# Reshaping a nanobody against a clostridial RNA 2',3'-cyclic phosphodiesterase

The target was an RNA 2',3'-cyclic phosphodiesterase from Clostridia, or possibly one domain of it.

Target sequence: MRLFIGIKTGCEDYLAELQRRLSELGRGRLTERDNLHITLKFLGEVPPHRVKEICGAMAGVSGRPMSLKCLGVHVFNSKGIISCGVGGDTAALRALAAKLEAALETIGFPKENRPFRAHITLARDFRPNPGADVESIPFSGKAFSVKEMILFESAHVGGRLAYLPLYTQQLR

The site combined a helical surface with neighbouring strands and was contacted by a 115-residue nanobody.

Starting binder: QVQLQESGGGLVQPGGSLRLSCAASGSISSFILTGWYRQPPGKQREWVATILQTGTLLYADSVKGRFAISRDNAKNTVYLQMNDLKPEDTAVYYCNALKSSGFSWGQGTQVTVSS

Predicted complex (target, then binder):
């Protein structure tokens, strides 16, 4: 099973508008509405019998609900990843990601070499039109609450990529 | 701690069926997951099936298409329907549950598949 732990934002209308404006400035593979998320930890290919211990690790992570904000469009890397930035209580988000990563390390999931960088992928393989500046797209921002983290399976359902919730851990 | 009690084991011929039950002392709707494990004679305990809080069903490859896990929240019971039983399915079967407080295990029920 291909697994990750992430957060749903509830900002899909706001993010879709950013994606619409992005599409006027170039071409790429837009993230499907239902797939828009923040990734906390990528787990990779996991045997189904290990799902139990992952859920156990998630259940042991303490955290409080937090307020975050979807920001504007950024070029995430030179490989054509375009993201929406994340603001608000990002210190609390980084702390949650660090606790989660530490708990998962104890059951054999290595820590990432790179620091946690909160983002929402809007498009992949994006090629801007000549002279386009995706980072100049105007934005107002959209606040949202984070009350849970979710274990997702990344799978193809009917030939389309879907993120299937397996377990939801409430933040309290 | 949640108490778990397995039942429904016994002796069955190859190709036969059994339904195992796991009765919980508390509300199973609050469980993160519930599952079945088995320990064949002289072997280590191995995973069989899991039902997640979301209703997602997971199976070991060796039992896919033959076994079905289900739950009845009103009865606080998890089931394992075992069809087309084979001699290699002979084992002690254990129920397991995960709550925020940790894992709980039943005492096990013997399943013997023999002609």
């Amino acid at each position: 099973m291909r697994l990750f732990i992430g957060i749903k934002t509830g900002c899909e209308d706001y993010l879709a508008e950013l994606q619409r404006r992005l599409s006027e400035l170039g071409r790429g593979r837009l993230t499907e509405r239902d797939n828009l998320h923040i990734t906390l930890k990528f787990l990779g290919e996991v045997p189904p019998h290990r799902v139990k211990e992952i859920c156990g690790a998630m259940a042991g992570v303490s955290g409080r609900p937090m307020s975050l904000k979807c920001l504007g469009v950024h070029v995430f890397n030179s490989k054509g990843i375009i993201s929406c930035g994340v603001g608000g209580d990002t210190a609390a988000l980084r702390a949650l990601a660090a606790k989660l990563e530490a708990a998962l390390e104890t059951i054999g999931f290595p820590k990432e070499n790179r620091p946690f960088r909160a983002h929402i992928t809007l498009a992949r393989d994006f090629r801007p039109n000549p002279g386009a500046d995706v980072e100049s797209i105007p934005f107002s921002g959209k606040a949202f609450s984070v009350k849970e983290m979710i274990l997702f399976e990344s799978a193809h359902v009917g030939g389309r990529l879907a993120y299937l919730p397996l377990y939801t851990q409430q933040l309290r | 701690q949640v108490q778990l009690q397995e039942s429904g084991g016994g002796l069955v011929q190859p190709g036969g069926s059994l339904r195992l039950s796991c009765a919980a002392s508390g509300s199973i709707s609050s469980f993160i997951l519930t599952g079945w494990y088995r320990q064949p004679p002289g072997k280590q305990r191995e995973w069989v099936a899991t039902i997640l809080q979301t209703g997602t069903l997971l199976y070991a490859d060796s039992v896919k298409g033959r076994f079905a896990i289900s739950r009845d929240n009103a009865k606080n019971t998890v089931y394992l329907q075992m069809n087309d039983l084979k001699p290699e399915d002979t084992a002690v079967y254990y129920c397991n549950a995960l709550k925020s407080s940790g894992f709980s295990w039943g005492q096990g029920t013997q399943v013997t598949v023999s002609s």

Target residues between Pro48 and Gly60 formed the helical part, while Met1, Pro165, Leu166 and Tyr167 lay in strands. Numbering is sequential along each chain and follows no antibody scheme. All structures and binding effects described here were computed, not measured. Each round modified the best design so far, called the reference.

## Round 1: p.Leu33Phe/p.Leu58Val

Binder Leu33, in CDR1, lay against target Lys52 and Cys55, while framework Leu58 touched target Met1 and Val51. With p.Leu33Phe/p.Leu58Val in place, the binder was predicted to fall far below the reference. No reliable complex emerged, and neither replacement could be blamed individually.

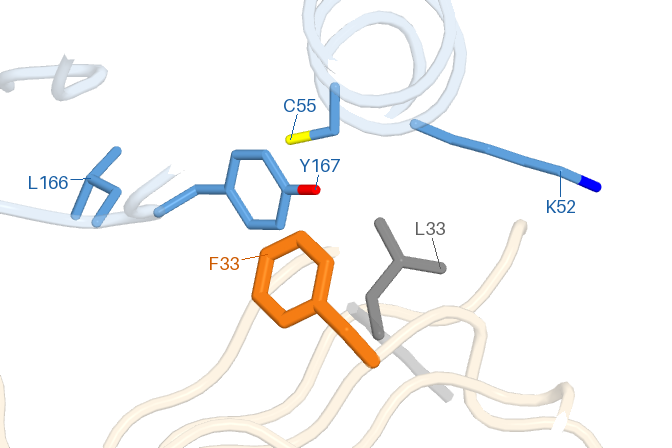
The p.Leu33Phe replacement, with the old side chain gray, the new one orange, and target Lys52, Cys55, Leu166 and Tyr167 blue. Each close-up shows one of several predicted models, with close polar atoms joined by dashes; the text follows the consensus of the predictions, so the two can differ.

## Round 2: p.Leu52Phe/p.Ser100Gly/p.Phe103Tyr

Leu52 of CDR2 contacted target Val51 and Leu166. In CDR3, Ser100 grazed target Ala59 and Phe103 met target Lys52. Once all three were replaced, the modelled binder held the target far more loosely. Its placement became uncertain, leaving the cause unresolved.

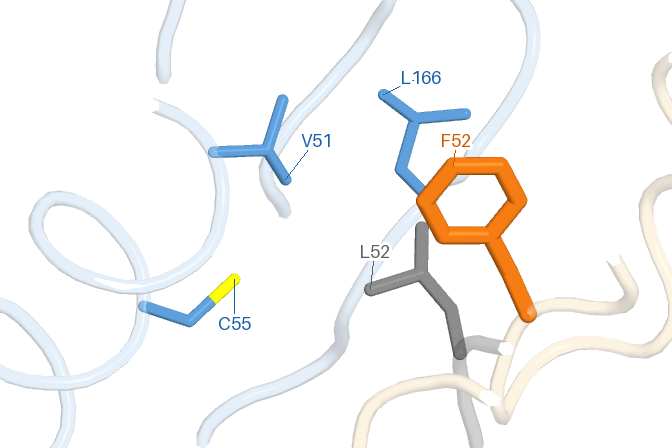
The p.Leu52Phe replacement beside target Val51, Cys55 and Leu166.

## Round 3: p.Leu33Gln

Glutamine replaced the binder leucine facing target Lys52 and Cys55. The binder was now expected to engage the target far less readily. No dependable arrangement was found, but a polar amide probably suited this packing site poorly.

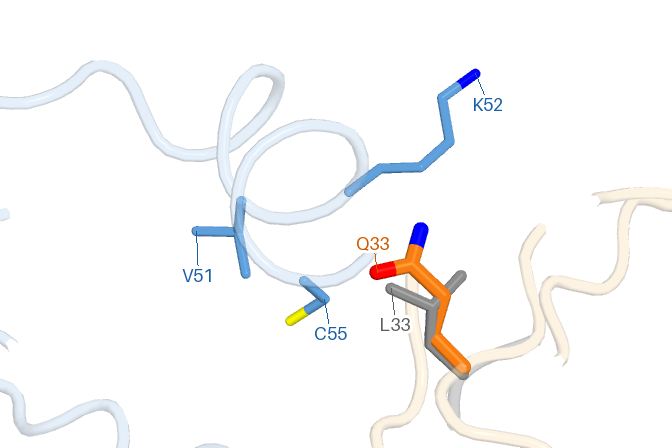
The p.Leu33Gln replacement on the earlier design's pose, with target Val51, Lys52 and Cys55.

## Round 4: p.Leu52Phe/p.Leu98Tyr

Aromatic residues replaced binder Leu52, which touched target Val51 and Leu166, and CDR3 Leu98, which touched target Cys55. In predicted binding, the pair made the design far inferior to the reference. It could not be placed confidently, perhaps because one or both rings crowded the interface.

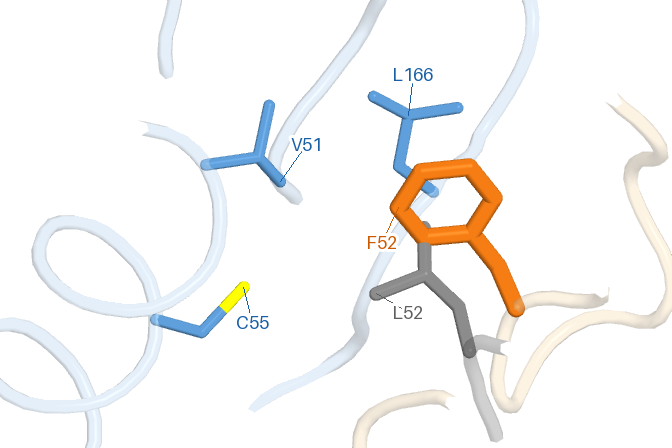
The p.Leu52Phe replacement near target Val51, Cys55 and Leu166.

## Round 5: p.Leu58Trp

Binder Leu58, resting on target Met1 and Val51, became tryptophan. The prediction was that this greatly weakened binding. There was no credible complex to inspect, though the indole may have been too bulky.

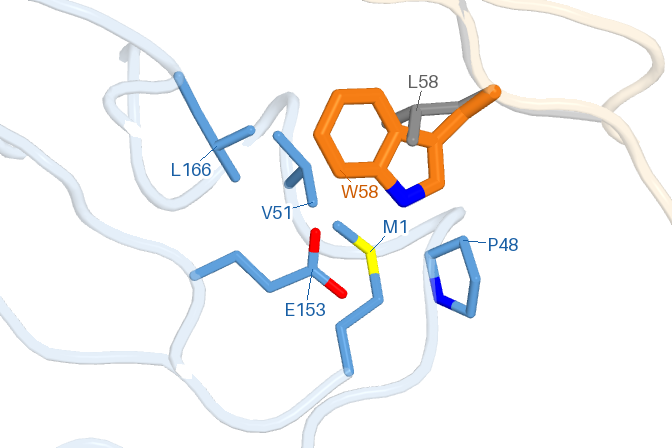
The p.Leu58Trp replacement on the earlier pose, with target Met1, Pro48, Val51, Glu153 and Leu166.

## Round 6: p.Asn96Leu

Asn96 of CDR3 only brushed target Lys52. With leucine in its place, the binder was predicted to underperform the reference badly. Its position was unresolved, but the charged end of that lysine plausibly favored a polar neighbour.

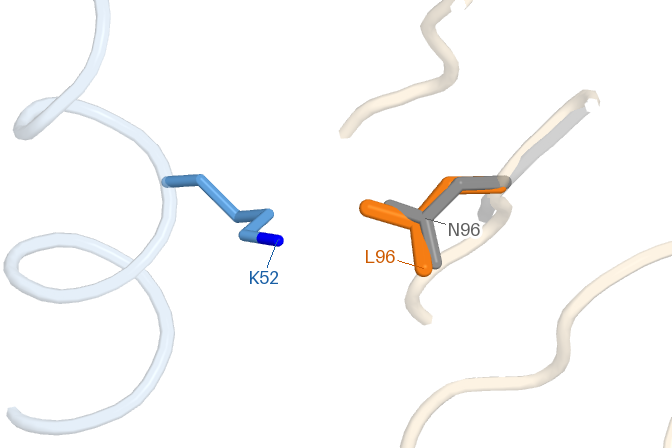
The p.Asn96Leu replacement on the earlier pose, with target Lys52.

## Round 7: p.Thr56Val

The reference was still the starting design, whose CDR2 Thr56 leaned on target Leu166. Once valine was introduced, the modelled binder held the target more tightly and became the reference. Val56 kept the contact. Exchanging a hydroxyl for a methyl preserved the shape and probably suited the nonpolar leucine better.

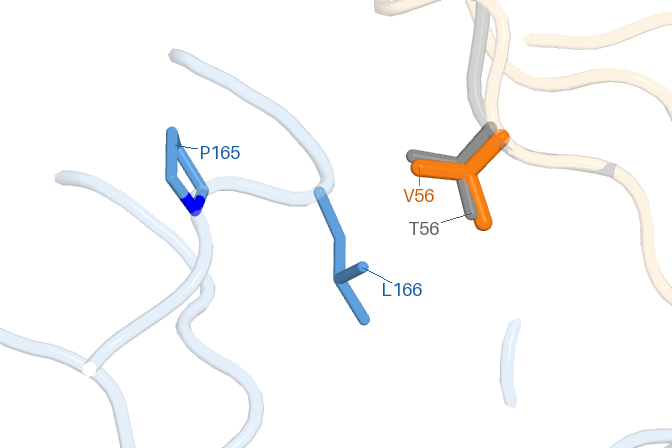
The p.Thr56Val replacement beside target Pro165 and Leu166.

## Round 8: p.Ile32Val/p.Leu58Thr

Ile32 of CDR1 touched target Cys55 and Tyr167, and binder Leu58 touched target Met1 and Val51. Carrying p.Ile32Val/p.Leu58Thr, the design was expected to bind far less readily. It had no trustworthy binding geometry; shortening either side chain may have cost hydrophobic packing.

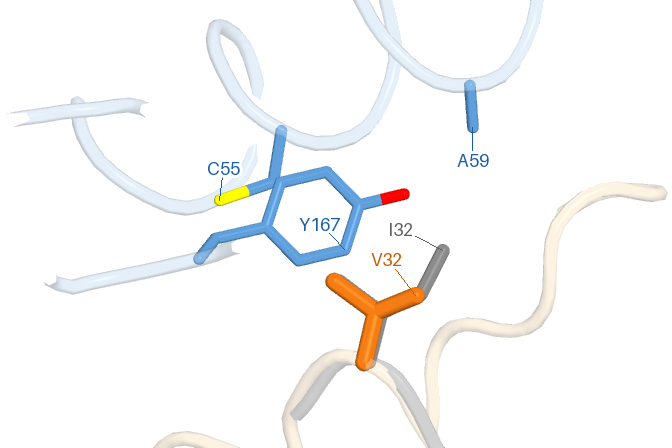
The p.Ile32Val replacement on the earlier pose, with target Cys55, Ala59 and Tyr167.

## Round 9: p.Thr54Ile/p.Ser100Gly/p.Gly102Arg

Thr54 of CDR2 lay against target Leu166 and hydrogen-bonded to its backbone, whereas binder Ser100 and Gly102 had no persistent target contacts. In computed binding, the three replacements made the design superior to the reference, and all were kept.

Ile54 lost the hydrogen bond but still met target Leu166. Binder Gly100 skimmed target Ala59, and Arg102 found no steady partner. Nonpolar packing may have outweighed the lost bond, although the CDR3 changes could also have contributed.

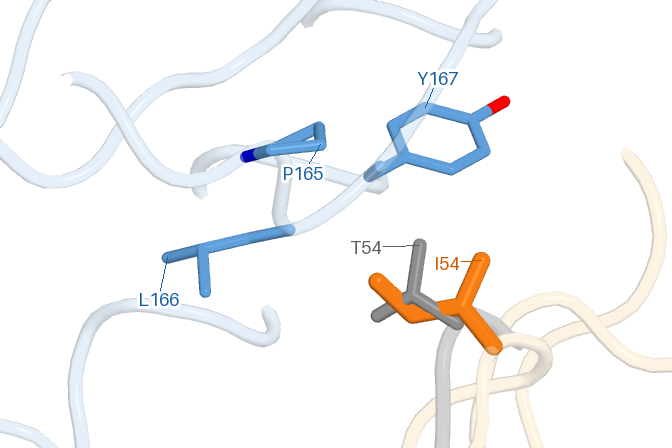
The p.Thr54Ile replacement beside target Pro165, Leu166 and Tyr167.

## Round 10: p.Leu33Asn

Binder Leu33, still against target Lys52 and Cys55, became asparagine. The calculation suggested much weaker binding, so the reference stood. Asn33 retained the lysine contact but lost the cysteine, probably being too polar to substitute for leucine.

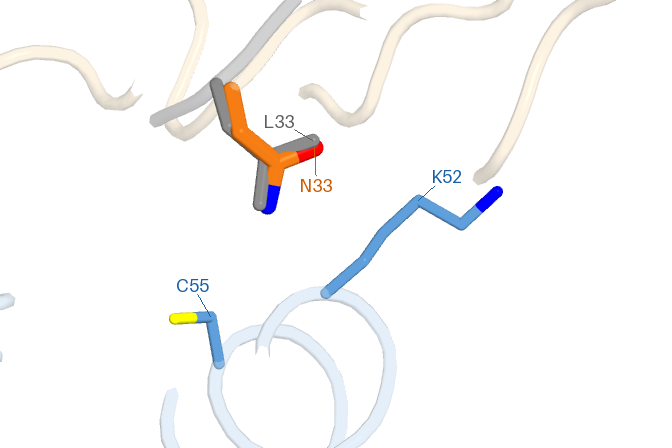
The p.Leu33Asn replacement beside target Lys52 and Cys55.

## Round 11: p.Ser101Gly

Ser101 of CDR3 now rested on target Ala59. With glycine in its place, the binder was predicted to trail the reference by a wide margin. Gly101 scarcely reached the alanine. Removing the side chain probably sacrificed packing and loosened the loop.

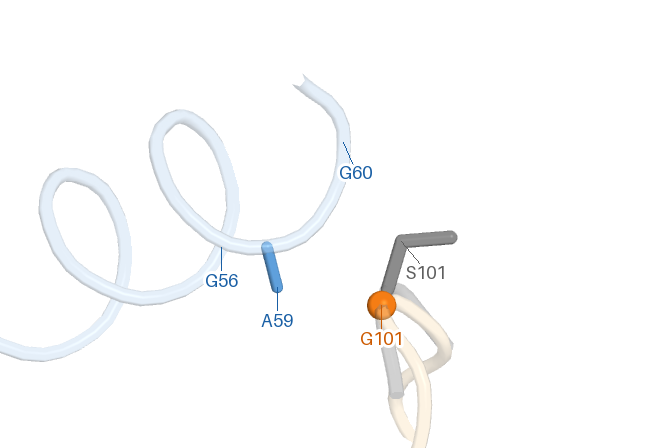
The p.Ser101Gly replacement beside target Gly56, Ala59 and Gly60.

## Round 12: p.Ser101Val

The same serine, against target Ala59, next became valine. Once this change was made, the modelled binder held the target more loosely and was set aside. Val101 still met the alanine, but binder Leu98 lost contact with target Gly56, suggesting that the branched side chain shifted the loop.

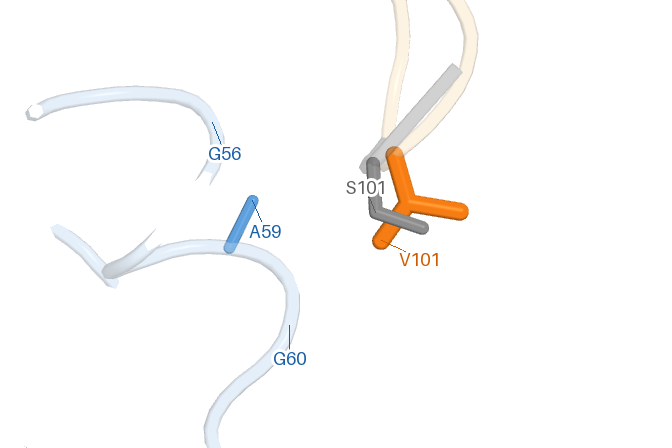
The p.Ser101Val replacement beside target Gly56, Ala59 and Gly60.

## Round 13: p.Ser101Pro

Proline replaced binder Ser101 opposite target Ala59. The design was now expected to bind more readily and became the reference. Pro101 preserved the alanine contact, and its ring may have held the backbone in a suitable shape, as glycine and valine could not.

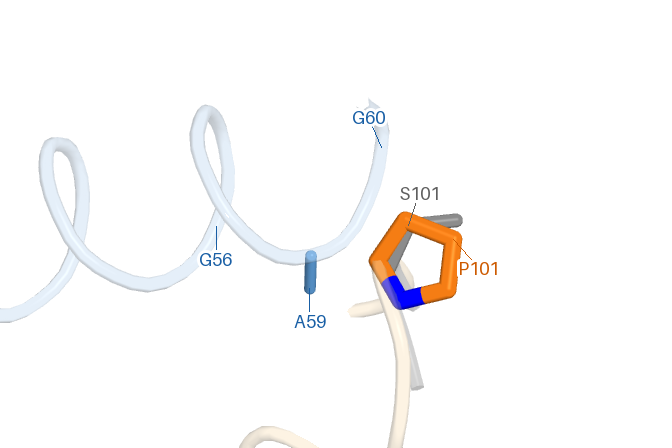
The p.Ser101Pro replacement beside target Gly56, Ala59 and Gly60.

## Round 14: p.Thr34Val/p.Ile54Val

Thr34 of CDR1 made no lasting target contact, while binder Ile54 touched target Leu166. In predicted binding, two valines made the design superior to the reference, and both were carried forward.

Val34 remained out of steady contact, Val54 still met the leucine, and binder Asn96 gained a hydrogen bond to target Lys52. A subtle repositioning may have helped, but neither replacement was tested alone.

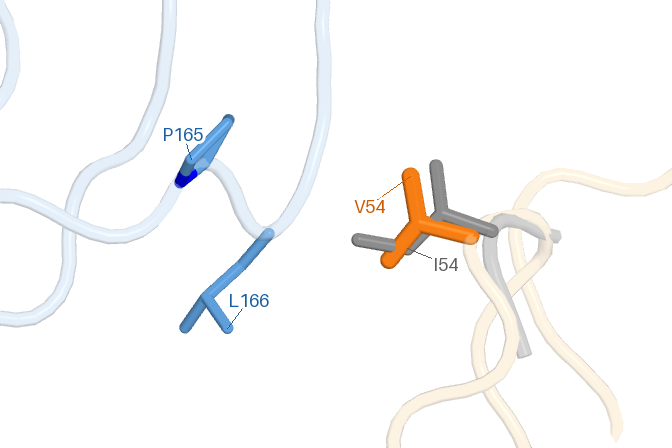
The p.Ile54Val replacement beside target Pro165 and Leu166.

## Round 15: p.Ile32Val/p.Leu33Ile/p.Leu52Val

Binder Ile32 touched target Cys55 and Tyr167, Leu33 touched target Lys52 and Cys55, and Leu52 touched target Leu166. The prediction was that replacing all three weakened binding, so the reference stood.

All three new side chains met target Tyr167, and Ile33 kept its predecessor's partners, but Val32 lost the cysteine and Val52 the leucine. Binder Asn96 gained packing against target Lys52, while binder Tyr37 lost its hydrogen bond to it. Binder Val54 and Leu58 parted from target Leu166 and Pro48, respectively, suggesting that the whole interface had shifted.

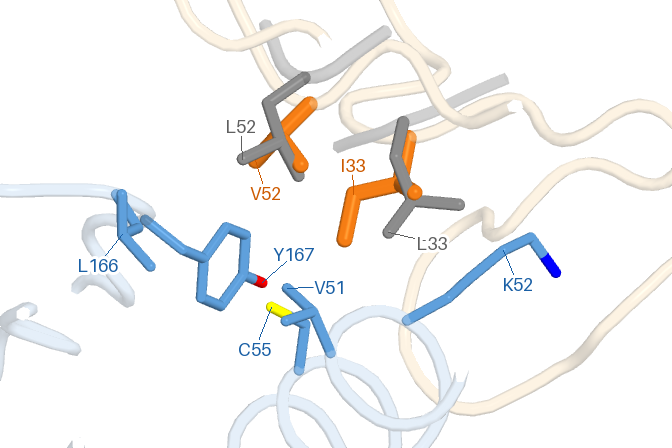
The p.Leu33Ile/p.Leu52Val replacements with target Val51, Lys52, Cys55, Leu166 and Tyr167.

## Round 16: p.Leu33Lys/p.Leu98Ile/p.Phe103Leu

Binder Leu33 contacted target Lys52 and Cys55, Leu98 covered target Cys55 and Gly56, and Phe103 flanked target Lys52. With the three replacements in place, the binder was predicted to fall far short of the reference. No reliable complex remained. Repulsion between the two lysines was one possible cause, though not isolated.

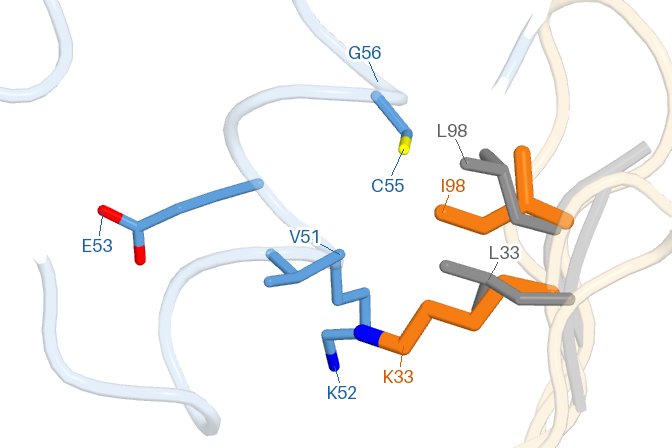
The p.Leu33Lys/p.Leu98Ile replacements on the earlier pose, with target Val51, Lys52, Glu53, Cys55 and Gly56.

## Round 17: p.Ile32Thr/p.Leu58Val/p.Pro101Ser

Binder Ile32 met target Cys55 and Tyr167, Leu58 met target Met1, Pro48 and Val51, and Pro101 met target Ala59. Once all three were replaced, the modelled binder held the target far more loosely. Its placement was uncertain. Reverting the proline probably contributed, perhaps alongside reduced hydrophobic packing.

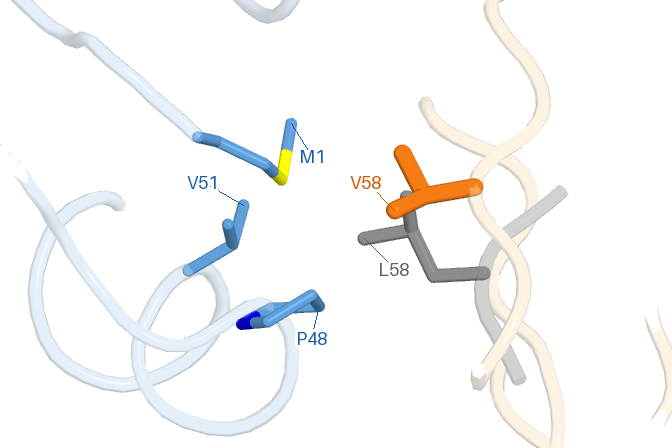
The p.Leu58Val replacement beside target Met1, Pro48 and Val51.

## The final design and the target's preferences

The best design came from round 14 and differed from the start by p.Thr34Val/p.Thr54Val/p.Thr56Val/p.Ser100Gly/p.Ser101Pro/p.Gly102Arg. It was predicted to bind far better, through a confidently modelled interface.

Final binder: QVQLQESGGGLVQPGGSLRLSCAASGSISSFILVGWYRQPPGKQREWVATILQVGVLLYADSVKGRFAISRDNAKNTVYLQMNDLKPEDTAVYYCNALKGPRFSWGQGTQVTVSS

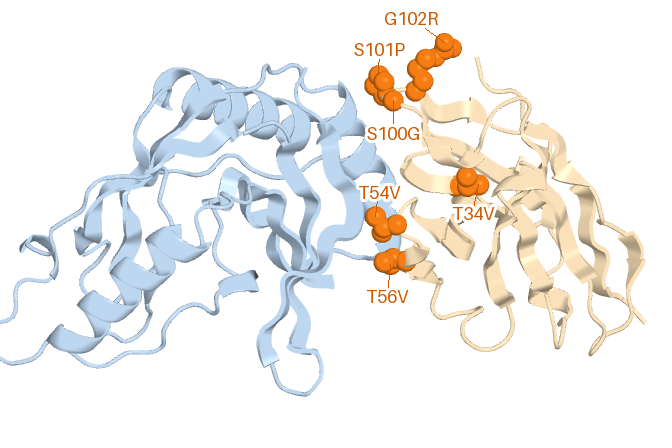
The final complex, with the target pale blue, the binder pale orange and side chains differing from the start as orange spheres.

The predictions favored aliphatic binder residues across the site: Ile32, Leu33 and Leu98 around target Cys55; Leu52, Val54 and Val56 around target Leu166; and Leu58 against target Met1, Pro48 and Val51. Proline was preferred at binder position 101, opposite target Ala59. Target Lys52 received hydrogen bonds from binder Tyr37 and Asn96 and aromatic packing from Tyr37 and Phe103. Binder Trp47, never varied, covered target Pro48 and His49.

The predictions disfavored polar amides at binder position 33, tryptophan at 58, leucine at 96, and glycine or valine at 101. Aromatic rings at 33, 52 or 98 and shorter side chains at 32, 52 or 58 also fared poorly, although these were tested only in combinations.